**Nanobody variants against ribosomal protein uL22, one round at a time**

The target is the large ribosomal subunit protein uL22: MSKAIIKFVRLSPTKARLIAREVQGMNAELALASLQFMPNRGAKFIANAISSAVANGGFEPEEVVVSSCRVDAGPVLKRFRPRARGTASKIRKPTSHVMVEVSKAQKKEA
The starting nanobody, numbered straight along the chain: DVQLQASGGGSVQAGGSLRLSCVASQNISSIAVMGWYRQVPGSQRERVALIGSSTVHYAGSVEGRFTISRDNAKNSIYLQMNNLKPEDSAVYYCRAFYGRSYWGQGTQVTVSS

Backbone model:
Amino acid sequence: MSKAIIKFVRLSPTKARLIAREVQGMNAELALASLQFMPNRGAKFIANAISSAVANGGFEPEEVVVSSCRVDAGPVLKRFRPRARGTASKIRKPTSHVMVEVSKAQKKEA
Amino acid sequence: DVQLQASGGGSVQAGGSLRLSCVASQNISSIAVMGWYRQVPGSQRERVALIGSSTVHYAGSVEGRFTISRDNAKNSIYLQMNNLKPEDSAVYYCRAFYGRSYWGQGTQVTVSS
Repeated sequence: MSKAIIKFVRLSPTKARLIAREVQGMNAELALASLQFMPNRGAKFIANAISSAVANGGFEPEEVVVSSCRVDAGPVLKRFRPRARGTASKIRKPTSHVMVEVSKAQKKEA
Repeated sequence: DVQLQASGGGSVQAGGSLRLSCVASQNISSIAVMGWYRQVPGSQRERVALIGSSTVHYAGSVEGRFTISRDNAKNSIYLQMNNLKPEDSAVYYCRAFYGRSYWGQGTQVTVSS
């Protein structure tokens, strides 16, 4: 079993969770292959986390599954964007913390 | 189809250094897990080092002496082998996990005492 955590990802937790649910329980090799064809930033961050968890544990991707992919809300970054003549508006930039755990799949005995 | 070309092997005296290179025939995503393996005739192939997106893993026998690295712009990984020992003599293979598993052809490393 191996874990990887990426904190303060510039991605909304709602968007990240949609992708996380898609990869939950997936073989890690298949998950990485599938995510590489998704052009959004959320898929890239989750794929990076899976790749890091697999390598950190000394596993080959085909022998493990994504046993947990959890997304926690991080701080919301607040920025000001200048507007015409003495006005400014706030820009909210949500962040997430992504935790991925991989483990060897349990095999059904015959 | 991805082809991997391993190079940099050779003969060196104990205590010496070698740098292995592995080049992929096409772009491999930075998320792909890649690694180096080695095999002595009559023995099972053993994992030497793995590299993921931001993490690395080493076999205990080479930790502190070998360094795996990745250059995504060149579609390459490298294995810097320092303080080589005769027991490091083997055929070294690179491997990539990119949709499926791909193996390079081996490169011979021979360390003489």

Every structure and every binding effect here was computed, not measured, and any of them could be wrong.

1. In silico, I31N together with H57N should lower affinity for the target, by a plain margin. The starting design was the reference, and it stayed so. I31, in CDR1, had lain against the target's L32, Q36, A47 and N48, with its backbone hydrogen-bonded to S51. H57, at the end of CDR2, had rested on the target's G58. With both changed, the model gave no dependable placement for either asparagine. The edits came as a pair, so the drop could not be pinned on one of them.

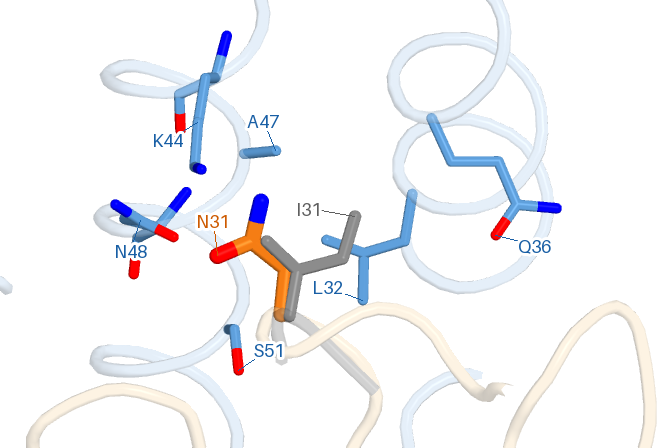
I31N laid onto the earlier design's pose, with the old side chain in gray, the new one in orange and target residues L32, Q36, K44, A47, N48 and S51 in blue. In every panel, a dashed line is a polar contact in that particular model; the description keeps to bonds found in a majority of the models.

2. Predicted effect on affinity, S53G: detrimental, again by a plain margin, so the reference did not move. S53 sits in CDR2. Its side chain had hydrogen-bonded to the target's N48 and nestled against it, while its backbone hydrogen-bonded to S51. After the edit the model could not place G53 reliably. A likely reason is that glycine has no side chain, so nothing was left there to reach N48.

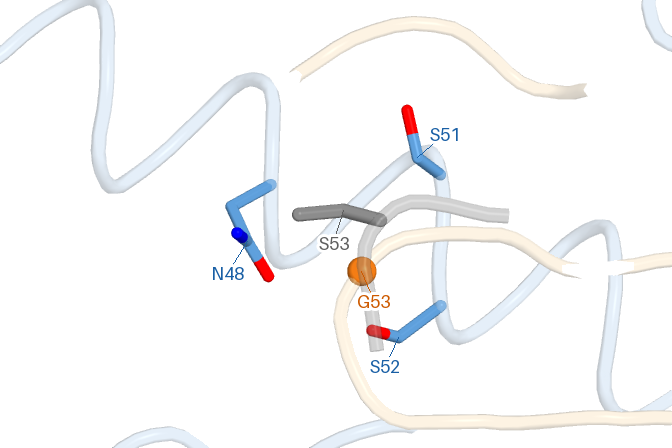
S53G in close-up, with target residues N48, S51 and S52.

3. With S53N and F97W, the binder may well bind the target far more avidly, according to the model. This variant became the new reference. In CDR2, N53 gave up the serine's side-chain hydrogen bond to the target's N48 but stayed in contact with it, and kept the backbone bond to S51. In CDR3, F97 had touched the target's E60 and P61; W97 held both, added E29, and formed a hydrogen bond to E62. In CDR1, A32 picked up L32 and a backbone bond to S51, while I31 lost Q36, A47 and N48. Tryptophan is larger than phenylalanine and can hydrogen-bond through its side chain, which may have helped, but the two edits were not separated.

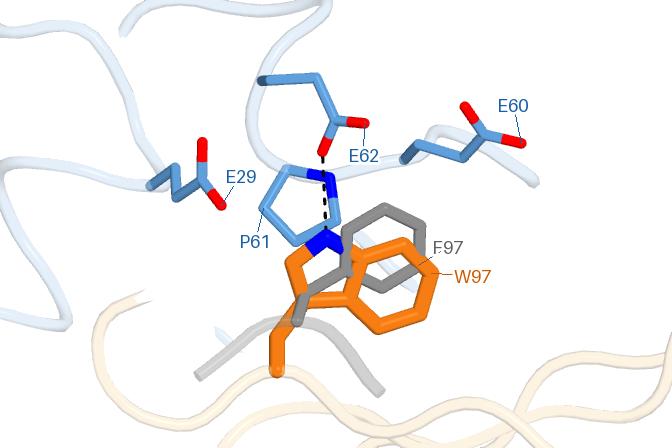
F97W in close-up, with target residues E29, E60, P61 and E62.

4. For this binder, V33P was predicted to hinder binding badly, and the reference was kept. V33, in CDR1, had been in contact with the target's S51 and P61. P33 met L32 and S51 instead, and the whole pose shifted. Y98 gained contact with the target's F37, but A32 lost both L32 and its backbone bond to S51, and N53 lost its own backbone bond to S51. Proline is rigid, and it may have disturbed the loop enough to cost its neighbors those bonds.

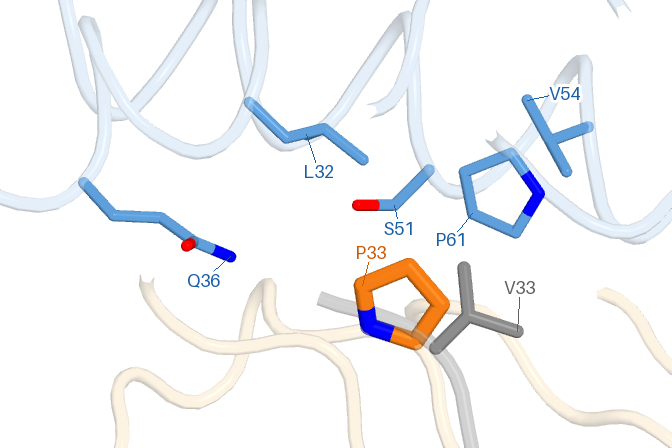
V33P in close-up, with target residues L32, Q36, S51, V54 and P61.

5. The model said H57A weakens the interface with the target, and by a wide margin. The reference stood. H57 had a single listed contact, resting on the target's G58, and A57 could not be placed with any confidence. Alanine is much smaller and has no ring, so it probably covers that glycine less well. Even so, one contact hardly accounts for so large a predicted loss.

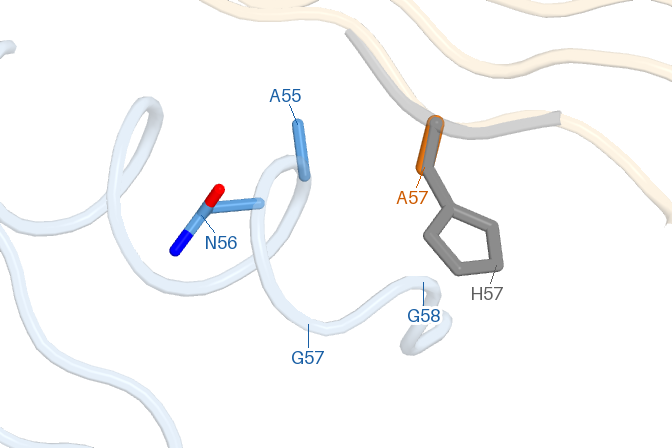
H57A laid onto the earlier design's pose, with target residues A55, N56, G57 and G58.

6. In silico, H57N should lower affinity for the target sharply, so nothing was carried forward. This was the same CDR2 position, now with a polar replacement. H57's contact with the target's G58 was again replaced by an uncertain placement. Asparagine can hydrogen-bond, as histidine can, but it is smaller and not aromatic. That hints that polarity alone is not enough here.

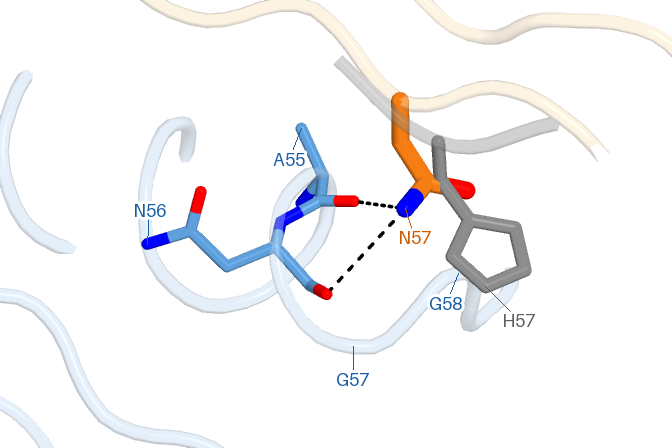
H57N in close-up, with target residues A55, N56, G57 and G58.

7. Predicted effect on affinity, G52R with T55L: strongly detrimental, and the reference was retained. Both positions are in CDR2. G52 had only grazed the target's S51 and A55. T55 did more: its side chain hydrogen-bonded to the backbone of S52 and N56 and lay against both residues. Neither new side chain settled into a trustworthy position. Leucine cannot make threonine's side-chain hydrogen bonds, which may have mattered, but the arginine arrived at the same time and could equally be at fault.

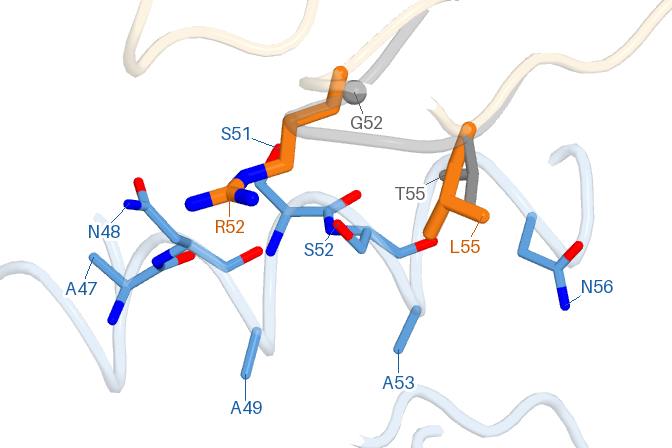
G52R and T55L laid onto the earlier design's pose, with target residues A47, N48, A49, S51, S52, A53 and N56.

8. With T55E, the binder may well bind the target much less avidly, by the model's reckoning, and the reference went unchanged. Here T55 was altered alone. Its hydrogen bonds to the backbone of the target's S52 and N56 were the contacts at stake, and E55 had no reliable placement to set against them. Glutamate can form hydrogen bonds, but it is longer than threonine and charged, so it may simply not fit the same small space.

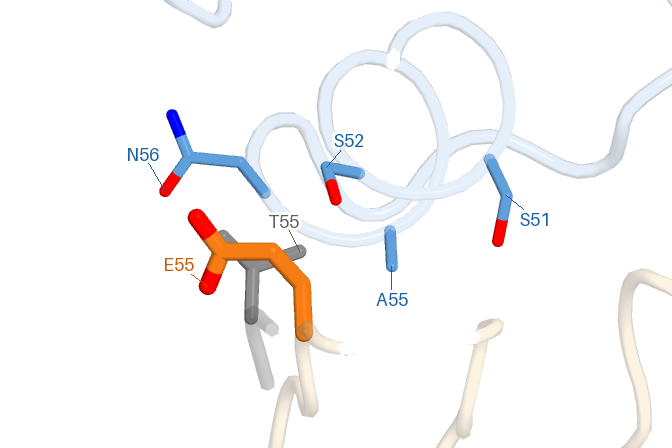
T55E in close-up, with target residues S51, S52, A55 and N56.

9. For this binder, T55Y was predicted to hinder binding, again heavily. The reference held. Tyrosine keeps a hydroxyl group, as threonine has, yet the model could not position Y55 credibly against the target's S52 and N56. The likely difference is size: tyrosine's hydroxyl sits at the end of a large ring, where T55 had offered a compact side chain.

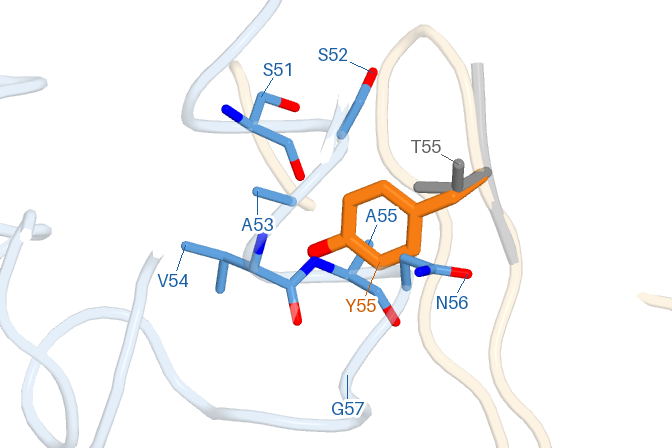
T55Y laid onto the earlier design's pose, with target residues S51, S52, A53, V54, A55, N56 and G57.

10. The model said H57T weakens the interface with the target, once more by a large step, and the reference remained in place. T57 had no settled position where H57 had rested on the target's G58. Threonine, like alanine and asparagine before it, is smaller than histidine and lacks its aromatic ring, and that shared feature is the simplest explanation on offer.

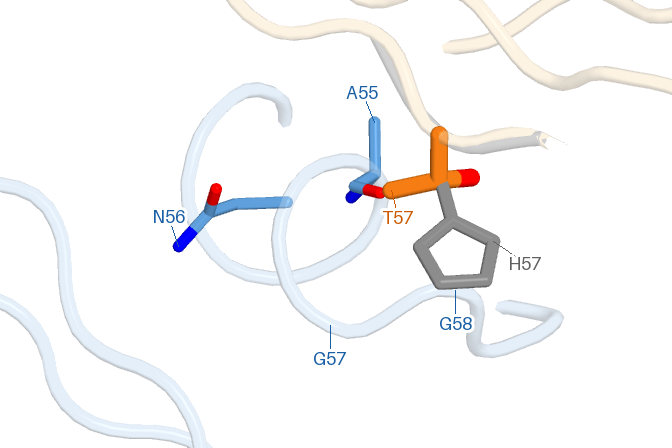
H57T laid onto the earlier design's pose, with target residues A55, N56, G57 and G58.

11. In silico, G52H should lower affinity for the target greatly, so the edit was dropped. G52 had made only slight contact with the target's S51 and A55, and H52 could not be placed with confidence. There was little contact to lose, so the probable issue is what was added: a sizeable ring where glycine had left the CDR2 loop close to the target with no side chain in between.

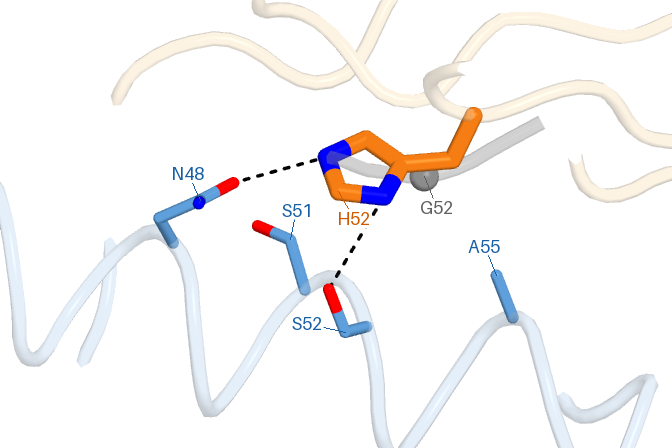
G52H in close-up, with target residues N48, S51, S52 and A55.

12. Predicted effect on affinity, V33L with Y98D: severely detrimental, leaving the reference as before. In CDR1, V33 had touched the target's S51 and P61. In CDR3, Y98 had lain against Q36. Neither replacement was placed dependably. Aspartate is small and charged, and it cannot offer the broad aromatic face of tyrosine, which may have cost the contact with Q36. Leucine differs from valine far less, but the pair does not show how the blame divides.

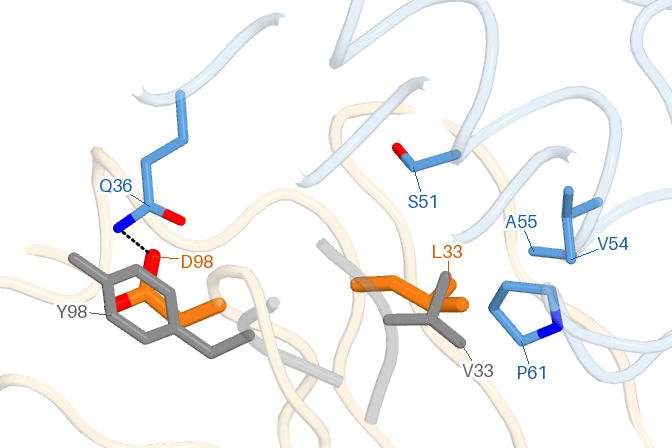
V33L and Y98D in close-up, with target residues Q36, S51, V54, A55 and P61.

13. With H57A and G99R, the binder may well bind the target far less avidly, the model suggested, so the reference carried on. The nanobody was now modelled in a different pose. A57 lay only near the target's L30, having left G58. R99, in CDR3, hovered by F37, M38 and P39, where G99 had lightly met E29, A33 and Q36. H57A had already been predicted to do badly alone, so what G99R contributed remains unknown.

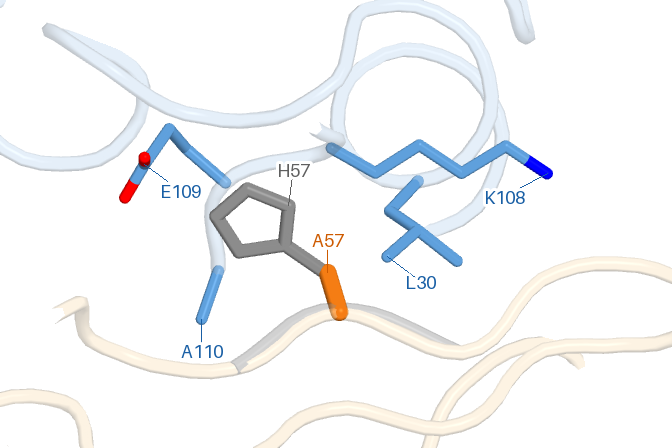
H57A, with the old binder laid onto the new pose and target residues L30, K108, E109 and A110.

14. For this binder, G52P together with R95L was predicted to hinder binding severely, and the reference was not replaced. R95, in CDR3, had formed salt bridges with the target's E60 and E62. Leucine carries no charge, so it cannot make them, which is a plausible source of the loss. P52 was also poorly placed, however, and the two effects were not told apart.

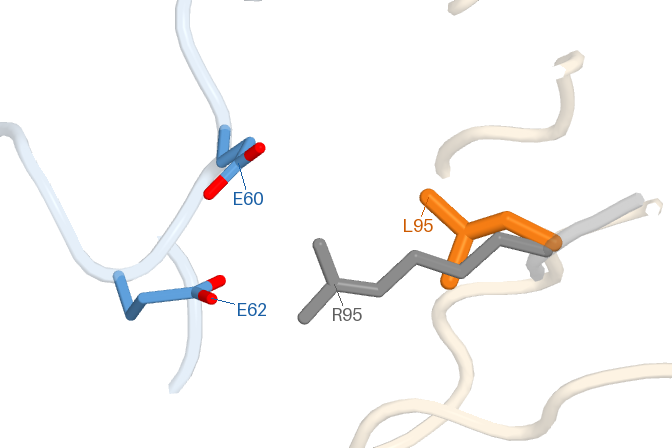
R95L laid onto the earlier design's pose, with target residues E60 and E62.

15. The model said I31N strengthens the interface with the target, by a plain margin, and this variant became the new reference. I31 had no steady target contact left by this stage. N31 hydrogen-bonded through its side chain to the target's Q36 and N48, lay against A47 and N48, and made a backbone bond to S51. S29 gained contact with Q36, while A32 lost L32 and its own backbone bond to S51. A polar amide probably suits polar Q36 and N48 better than isoleucine does. The same edit had appeared in the first variant, but beside H57N and on a different background.

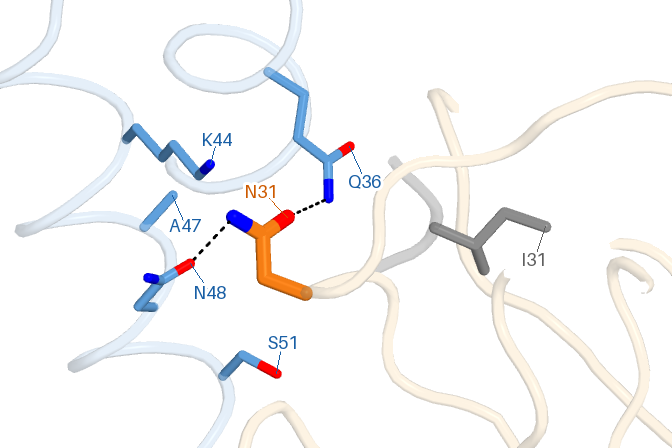
I31N, with the old binder laid onto the new pose and target residues Q36, K44, A47, N48 and S51.

16. In silico, R100Y should lower affinity for the target considerably, so the reference kept its arginine. R100, in CDR3, had come only lightly against the target's E29, and Y100 had no reliable placement. Losing a positive charge beside an acidic residue could hurt, but so faint a contact does not really explain a drop this large.

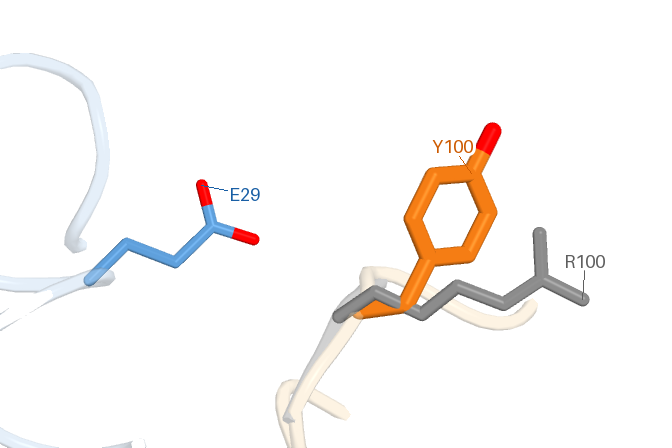
R100Y laid onto the earlier design's pose, with target residue E29.

17. Predicted effect on affinity, T55P with R95Q: heavily detrimental, with no change of reference. T55 again stood to lose its side-chain hydrogen bonds to the backbone of the target's S52 and N56, and R95 its salt bridges to E60 and E62. Neither P55 nor Q95 was placed with confidence. Proline's side chain cannot hydrogen-bond and glutamine is uncharged, so either edit could have done the damage.

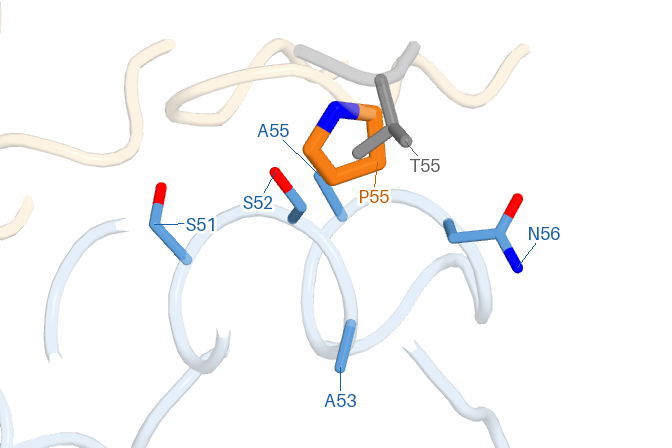
T55P laid onto the earlier design's pose, with target residues S51, S52, A53, A55 and N56.

18. With L50R and R95K, the binder may well bind the target much less avidly, on the model's account, and the reference stayed put. L50, in CDR2, had sat against the target's G58 and F59, and R50 found no dependable place there. K95 was just as uncertain, although lysine keeps the positive charge that faced E60 and E62. Putting a charge where leucine had met aromatic F59 may be part of the trouble, but the pair leaves this open.

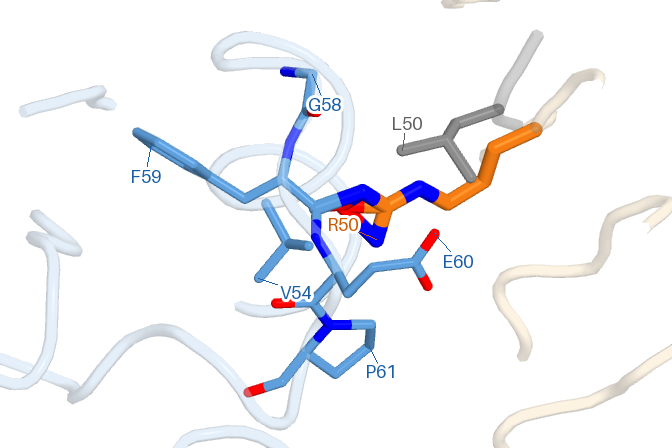
L50R in close-up, with target residues V54, G58, F59, E60 and P61.

19. For this binder, H57T was predicted to hinder binding strongly, and the reference was kept. This repeated an earlier edit, now with N31 in place. H57 still rested on the target's G58, and T57 still could not be placed reliably. The smaller, non-aromatic side chain remains the likeliest reason, and the improved CDR1 did not make up for it.

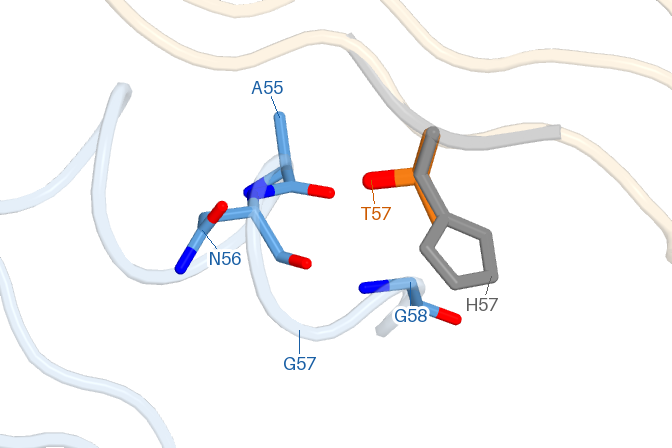
H57T laid onto the earlier design's pose, with target residues A55, N56, G57 and G58.

The best design overall was therefore the one carrying S53N, F97W and I31N, predicted to bind far better than the start: DVQLQASGGGSVQAGGSLRLSCVASQNISSNAVMGWYRQVPGSQRERVALIGNSTVHYAGSVEGRFTISRDNAKNSIYLQMNNLKPEDSAVYYCRAWYGRSYWGQGTQVTVSS

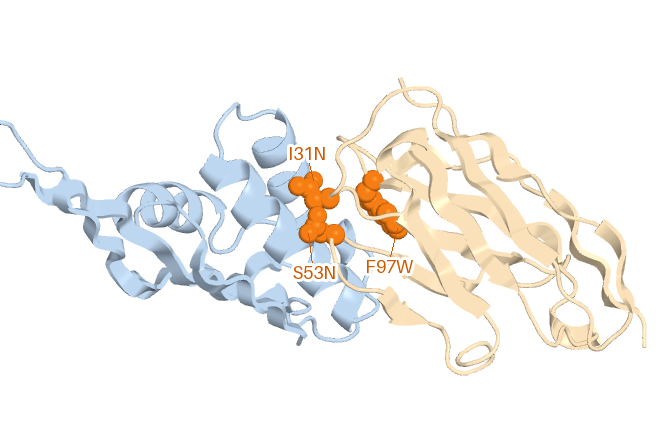
The whole final complex, with the target in pale blue, the binder in pale orange and the side chains that differ from the start as orange spheres.

So what does this target seem to want from a binder? In CDR1, the predictions favor a polar amide at 31, facing the target's Q36 and N48, provided H57 is left alone. They favor keeping V33, since proline did badly there and leucine did badly in company with Y98D.

In CDR2, they favor a compact residue that can hydrogen-bond at 55, reaching the backbone of S52 and N56; larger side chains fared poorly. Position 53 needs a side chain against N48, and asparagine sat there in the best design. Histidine at 57 looks hard to replace, because alanine, asparagine and threonine were all predicted to lose. Glycine at 52 is best left bare: histidine failed alone, and arginine and proline failed in pairs. L50 probably belongs against G58 and F59, though its only test was a paired one.

In CDR3, the predictions favor tryptophan at 97, against E29, E60 and P61 and bonded to E62, though its gain was shared with S53N. They also favor arginine at 95, facing the acidic E60 and E62. Its replacements always came with a second edit, so that advice is less certain. R100 is worth keeping, even though its contacts do not say why. Y98, beside Q36 and F37, was changed only alongside V33.